The starting design was a small helical protein of 82 residues, laid against the target mainly through its first two helices, with one contact from the third. The target was a Knr4/Smi1-like domain-containing protein from Streptomyces. Every structure and every outcome on this page was computed by a structure-prediction model; none was measured.

Target sequence: MTPDPLLLRALIDASPLIDGLPGGAPGEWIAAAEATVGPLPASYRWWLGTYRAGRVGVGVLADVAPPPHHDDTVEDITAGWRRADQDRLWFCAESDGGGDRYGFALDRSRGAEYEIVRRDPWTGEEEPFADTFAGFLTVCAARESGFRDGPVPDLARLWRTAPGVRLGNGTTVYGPHVLTARNTAHRVRDRAPHWTLVGDDGAGHGYLTRHHGRDRTSVYRADLGALDGDAAATGERVTGDLVAWLSGLSELSDPA

Starting design: SRREDQRARYLYEDLVDAAYDVAEELIDRGGEGGKLAKALKQQLQTIVEELFRAGDEIAFAKAMIPRLREILAELREILAAS

Helix 1 of the binder ran along a target surface rich in arginine and histidine. Near its beginning, binder Arg2 and Arg3 formed salt bridges with target Glu144 and Asp96, and Gln6 hydrogen-bonded to the backbone of Arg143. Further along, Tyr10 lay against target Arg148, which also paired with binder Asp14. Val16, Asp17 and Tyr20 met target His212, with Asp17 also reaching Arg216 and Tyr20 touching Gly213. Glu24, Glu25 and Asp28 gathered around target Arg214. On helix 2, Gln45, Val48 and Glu49 sat on target His194, while Phe52 rested on Arg189, Pro193 and His211. Glu57, on helix 3, formed a salt bridge with Arg189.

## Step 1: V16I

This substitution exchanged one greasy side chain on helix 1 for a slightly larger one. Were the binder to take on V16I, the predicted result would be an improvement in binding, so it was carried forward. Val16 had packed against target His212; Ile16 made only a slight contact with it. The listed contacts therefore don't explain the gain.

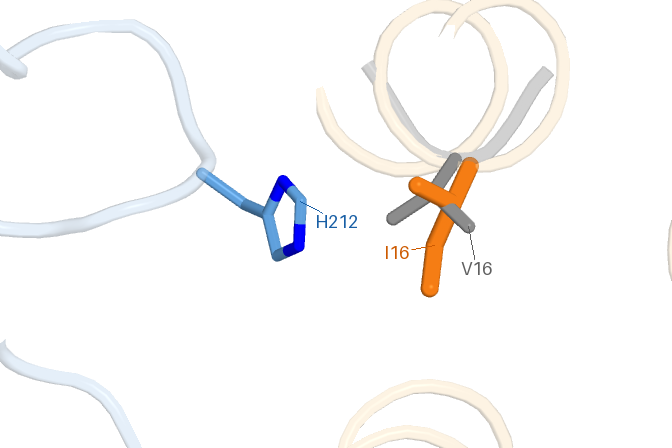
Close-up of V16I, with the old side chain in gray, the new one in orange and target His212 in blue. Dashes in these pictures mark polar contacts in a single prediction; the text follows the consensus of the predictions, so the two can differ.

## Step 2: E49D

Position 49 is on helix 2, and this substitution kept the acid but shortened the side chain. Annotation for the binder: E49D was predicted to make it bind the target far worse. The best design so far, now carrying Ile16, stayed as it was. Glu49 had packed on target Pro193 and His194 and hydrogen-bonded to His194. With Asp49 the model settled on no trustworthy placement, so the new contacts can't be read. A likely reason is reach: the charge was unchanged, but the side chain was shorter.

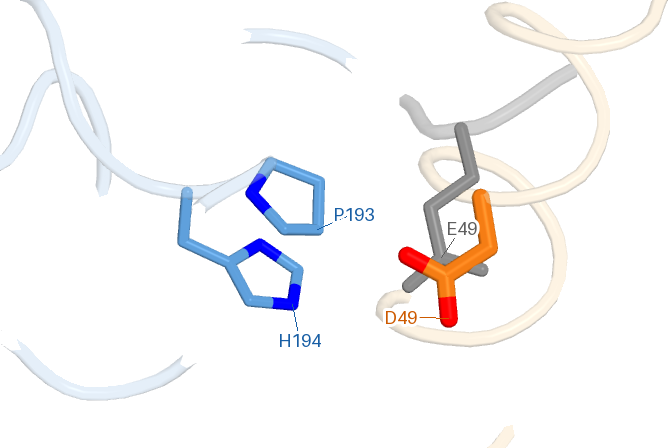
Close-up of E49D beside target Pro193 and His194.

## Step 3: E49W

The same helix 2 position was given a large aromatic side chain. In simulations of the complex with the target, the E49W variant was predicted to bind far less favorably than the best design so far, which was kept. The glutamate's packing on target Pro193 and His194 and its hydrogen bond to His194 were the contacts at stake, and again no reliable pose replaced them. Tryptophan brings bulk but no acid, which probably suited this spot poorly.

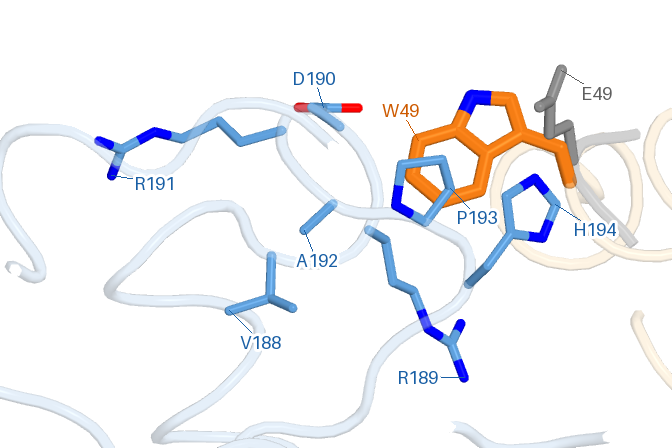
Close-up of E49W laid onto the earlier design's pose, near target Arg189, Pro193 and His194.

## Step 4: E24F

Glu24 sits toward the end of helix 1, and here it became phenylalanine. Were the binder to take on E24F, the predicted result would be a large loss of binding, and the substitution was dropped. Glu24 had packed on target Gly213 and Arg214 and hydrogen-bonded to the backbone of Arg214. Phenylalanine's side chain can neither make that hydrogen bond nor offer a negative charge to an arginine, which may be why the model lost confidence in the pose.

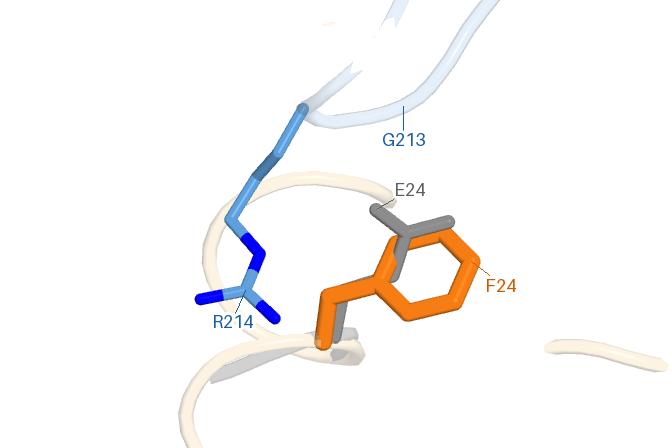
Close-up of E24F laid onto the earlier design's pose, with target Gly213 and Arg214.

## Step 5: D17N

This substitution, midway along helix 1, swapped an acid for its neutral, similarly sized amide. Annotation for the binder: D17N was predicted to make it bind the target better, and it joined Ile16 in the best design so far. Asp17 had hydrogen-bonded to target His212 and formed a salt bridge with Arg216. Asn17 kept the hydrogen bond and gave up the salt bridge. The prediction suggests that the charge was not needed here, though the contacts don't show where the gain came from.

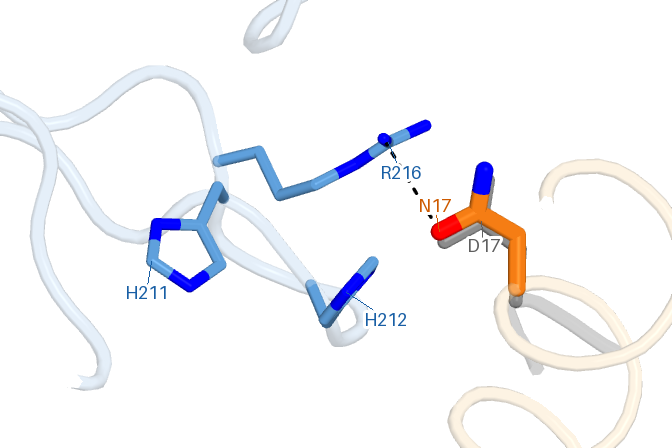
Close-up of D17N with target His211, His212 and Arg216.

## Step 6: E24W

Position 24 was tried again, this time with tryptophan. In simulations of the complex with the target, the E24W variant was predicted to bind far less favorably than the best design so far, which did not change. Trp24 still packed on target Arg214, but the contact with Gly213 and the hydrogen bond to Arg214's backbone were gone. The neighboring Glu25 also lost its salt bridge with Arg214. Ile16 and Val48 gained packing on target His212, which evidently did not compensate. As with phenylalanine, the missing acid is a plausible cause.

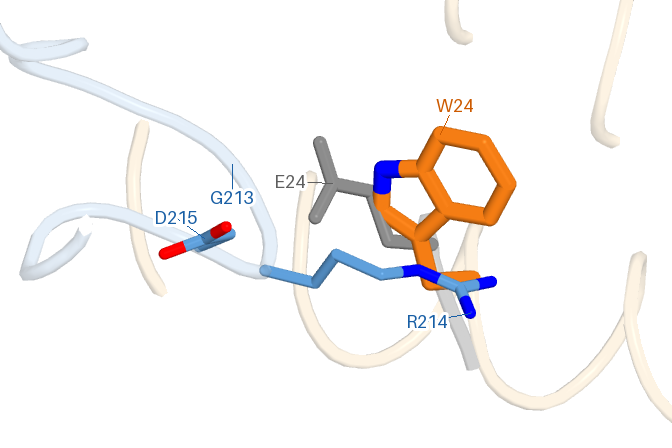
Close-up of E24W with target Gly213, Arg214 and Asp215.

## Step 7: Y10K

Tyr10, in the first half of helix 1, was replaced by lysine. Were the binder to take on Y10K, the predicted result would be a large loss of binding, so tyrosine stayed. Tyr10 had packed on target Arg148, whereas Lys10 held no steady contact with the target. Two neighboring interactions went as well: Gln6's hydrogen bond to the backbone of Arg143 and Asp14's salt bridge with Arg148. Lysine and arginine are both positively charged, so repulsion probably contributed.

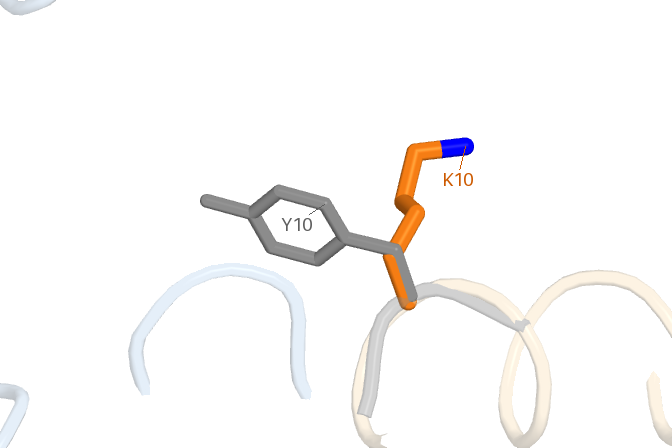
Close-up of Y10K with the old binder laid onto the new pose, where no target residue is close enough to be drawn.

## Step 8: E13R

Glu13, also on helix 1, had no steady contact with the target, and this substitution reversed its charge. Annotation for the binder: E13R was predicted to make it bind the target worse, and it was not kept. Arg13 gained only a faint touch on target Phe147. One possible reason is that another positive charge was unwelcome on a helix facing several target arginines.

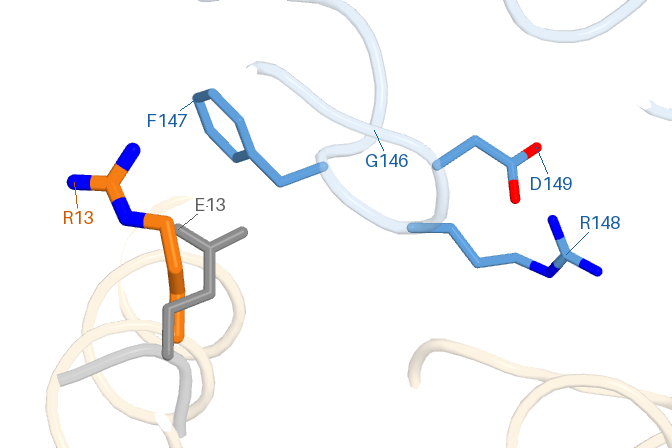
Close-up of E13R with target Gly146, Phe147, Arg148 and Asp149.

## Step 9: E25D

Near the end of helix 1, Glu25 was shortened to aspartate. In simulations of the complex with the target, the E25D variant was predicted to bind about as favorably as the best design so far, and the glutamate was retained. Glu25 had formed a salt bridge with target Arg214; Asp25 made only a marginal contact with it. That bridge may have mattered little by itself, perhaps because Glu24 and Asp28 also engaged Arg214.

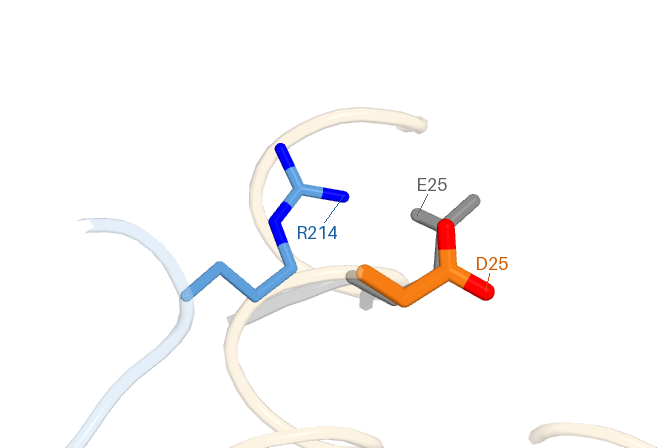
Close-up of E25D with target Arg214.

## Step 10: Q45Y

At the start of the helix 2 contact region, a polar glutamine gave way to a larger aromatic residue. Were the binder to take on Q45Y, the predicted result would be a loss of binding, and the best design so far kept Gln45. Both side chains packed on target His194, so the listed contacts offer no explanation for the difference.

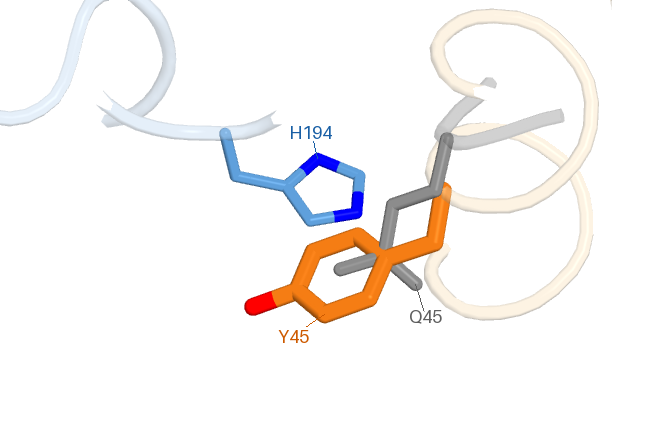
Close-up of Q45Y with target His194.

## Step 11: E25P/F52I

Two substitutions came together: proline at position 25 on helix 1, and isoleucine at position 52 on helix 2. Annotation for the binder: E25P/F52I was predicted to make it bind the target worse, so neither was adopted. Pro25 packed on target Arg214 but lost Glu25's salt bridge. Ile52 still met Arg189 and Pro193 but no longer His211, which Phe52 had covered. Elsewhere Asn17 lost its hydrogen bond to His212, while Glu13 gained one, Ile16 packed on the same histidine and Glu24 formed a salt bridge with Arg214. Proline tends to disrupt helices, which may have contributed, but the pair can't be separated.

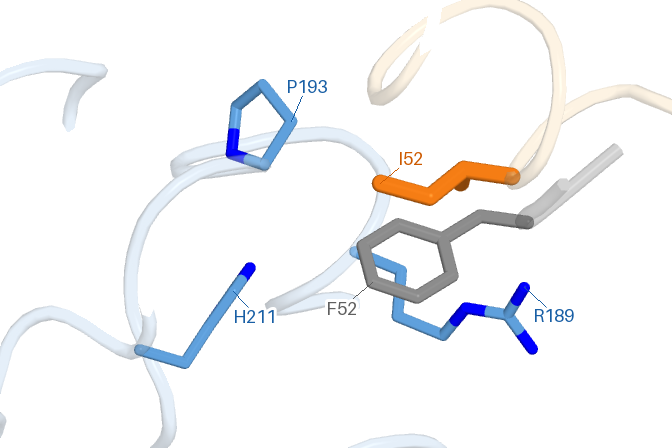
Close-up of F52I with target Arg189, Pro193 and His211.

## Step 12: V48Y

Val48, on helix 2, was exchanged for the much larger tyrosine. In simulations of the complex with the target, the V48Y variant was predicted to bind far less favorably than the best design so far, which kept its valine. Val48 had packed on target His194. No dependable arrangement emerged for Tyr48, possibly because the interface had little room for the extra bulk.

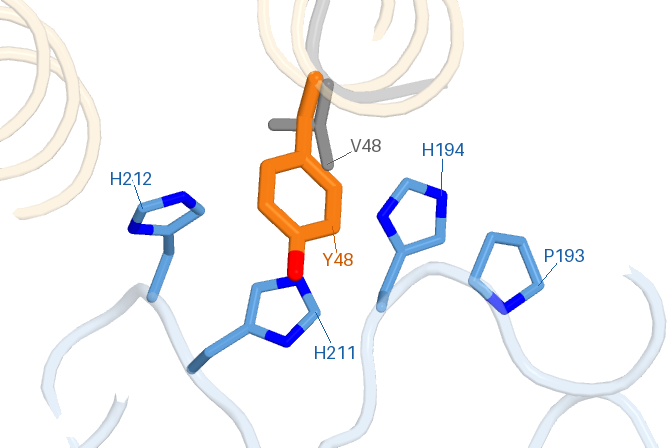
Close-up of V48Y laid onto the earlier design's pose, with target Pro193, His194, His211 and His212.

## Step 13: N17K/E49R

This pair placed a positive charge on each of the two main binding helices. Were the binder to take on N17K/E49R, the predicted result would be a large loss of binding, and both were left out. Asn17 had hydrogen-bonded to target His212, and Glu49 had packed on Pro193 and His194 while hydrogen-bonding to His194. The model gave no clear pose for the replacements. Added positive charge probably sat badly beside this arginine-rich surface, but the share owed to each substitution is unknown.

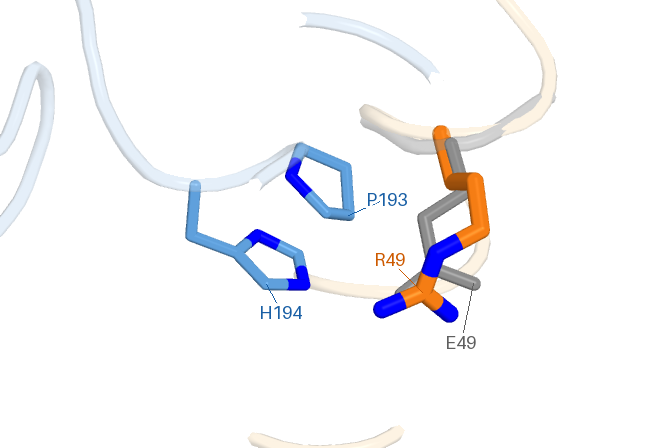
Close-up of E49R laid onto the earlier design's pose, with target Pro193 and His194.

## Step 14: Q6E/E24S

Both substitutions were on helix 1, one adding an acid near its start and the other removing one near its end. Annotation for the binder: Q6E/E24S was predicted to make it bind the target far worse, and the best design so far was unchanged. Gln6 had hydrogen-bonded to the backbone of target Arg143, and Glu24 to that of Arg214, alongside its packing on Gly213 and Arg214. The pose became too uncertain to show what replaced them. Losing Glu24's charge and length may have hurt, though Q6E was never tested alone.

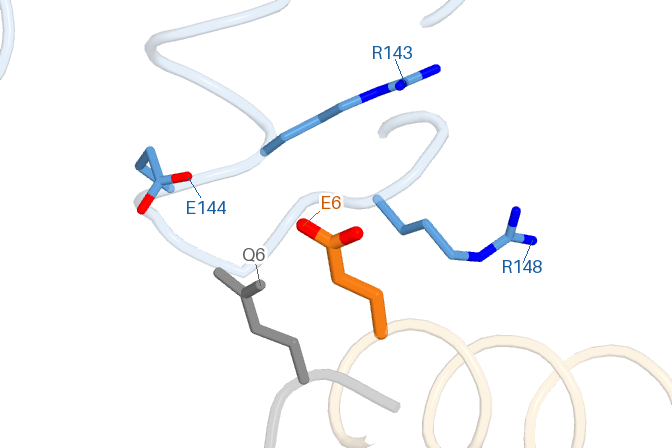
Close-up of Q6E with target Arg143, Glu144 and Arg148.

## Step 15: Y20W/E24S

Serine at position 24 returned, now with tryptophan replacing Tyr20 one helical turn earlier. In simulations of the complex with the target, the Y20W/E24S variant was predicted to bind far less favorably than the best design so far, and it was set aside. Tyr20 had packed on target His212 and Gly213, next to Glu24's contacts with Gly213 and Arg214. Neither new side chain could be placed with confidence. The small, uncharged serine is again a plausible contributor, but the effect of Y20W alone remains open.

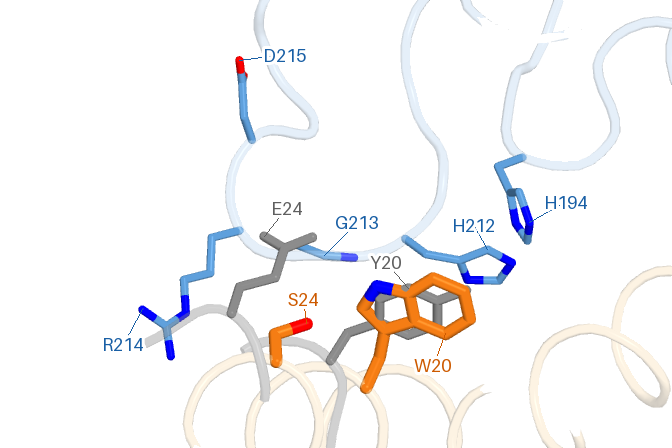
Close-up of Y20W/E24S with target His194, His212, Gly213, Arg214 and Asp215.

## Step 16: R9K/F52M

This pair traded one positive residue for another on helix 1, and an aromatic side chain for a flexible, greasy one on helix 2. Were the binder to take on R9K/F52M, the predicted result would be an improvement in binding, and both were carried forward. Arg9 had made no steady contact, whereas Lys9 hydrogen-bonded to the backbone of target Gly146. Met52 kept Phe52's packing on Arg189, Pro193 and His211, and its own backbone hydrogen-bonded to Arg189. Gln6 lost its hydrogen bond to Arg143's backbone. The new contacts may account for the gain, but the two substitutions were not separated.

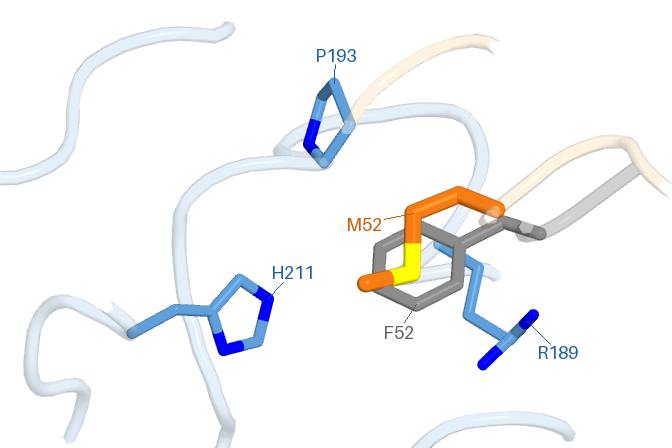
Close-up of F52M with target Arg189, Pro193 and His211.

## The final design

The overall best was the version from step 16, carrying V16I, D17N, R9K and F52M. It was predicted to bind far better than the starting design, with a confidently modelled interface.

Final design: SRREDQRAKYLYEDLINAAYDVAEELIDRGGEGGKLAKALKQQLQTIVEELMRAGDEIAFAKAMIPRLREILAELREILAAS

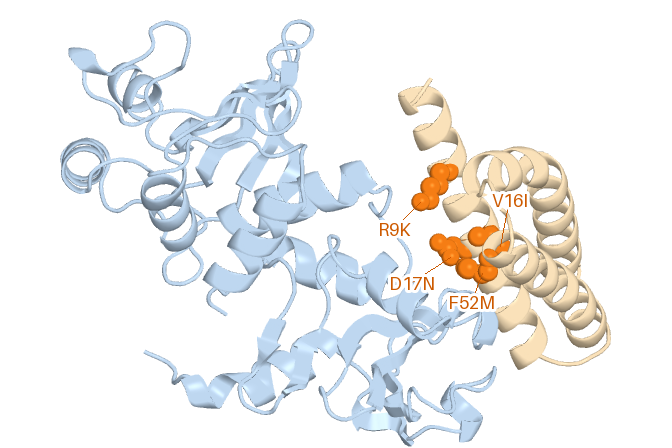
The whole final complex, with the target in pale blue, the binder in pale orange and the side chains that differ from the start as orange spheres.

## What this target wants from a binder

The predictions favor acids where the binder meets target Arg214 and His194. Position 24 is the clearest case on helix 1: phenylalanine and tryptophan each brought a large predicted loss, and serine failed in both pairs that carried it. At position 49 on helix 2, glutamate's length appears to matter as well as its charge, since even aspartate fared far worse. Position 25 looks more tolerant, at least of aspartate.

Tyrosine is favored at position 10, against target Arg148, and lysine there is best avoided. Tyr20 belongs to the final interface, but its own importance was not isolated. At position 17, a neutral asparagine that can hydrogen-bond to His212 was preferred to aspartate. Isoleucine was preferred to valine at position 16, for reasons the contacts don't reveal.

On helix 2, the predictions favor compact valine at position 48 and glutamine at 45, with tyrosine a poor replacement at either. Position 52 calls for a greasy side chain that covers Arg189, Pro193 and His211. Methionine did so in the final design, although its benefit can't be told apart from that of Lys9.

Added positive charge deserves caution on this arginine-rich surface, as positions 10 and 13 suggest. It is not ruled out everywhere: Lys9, which replaced another positive residue, found a partner in the backbone of Gly146.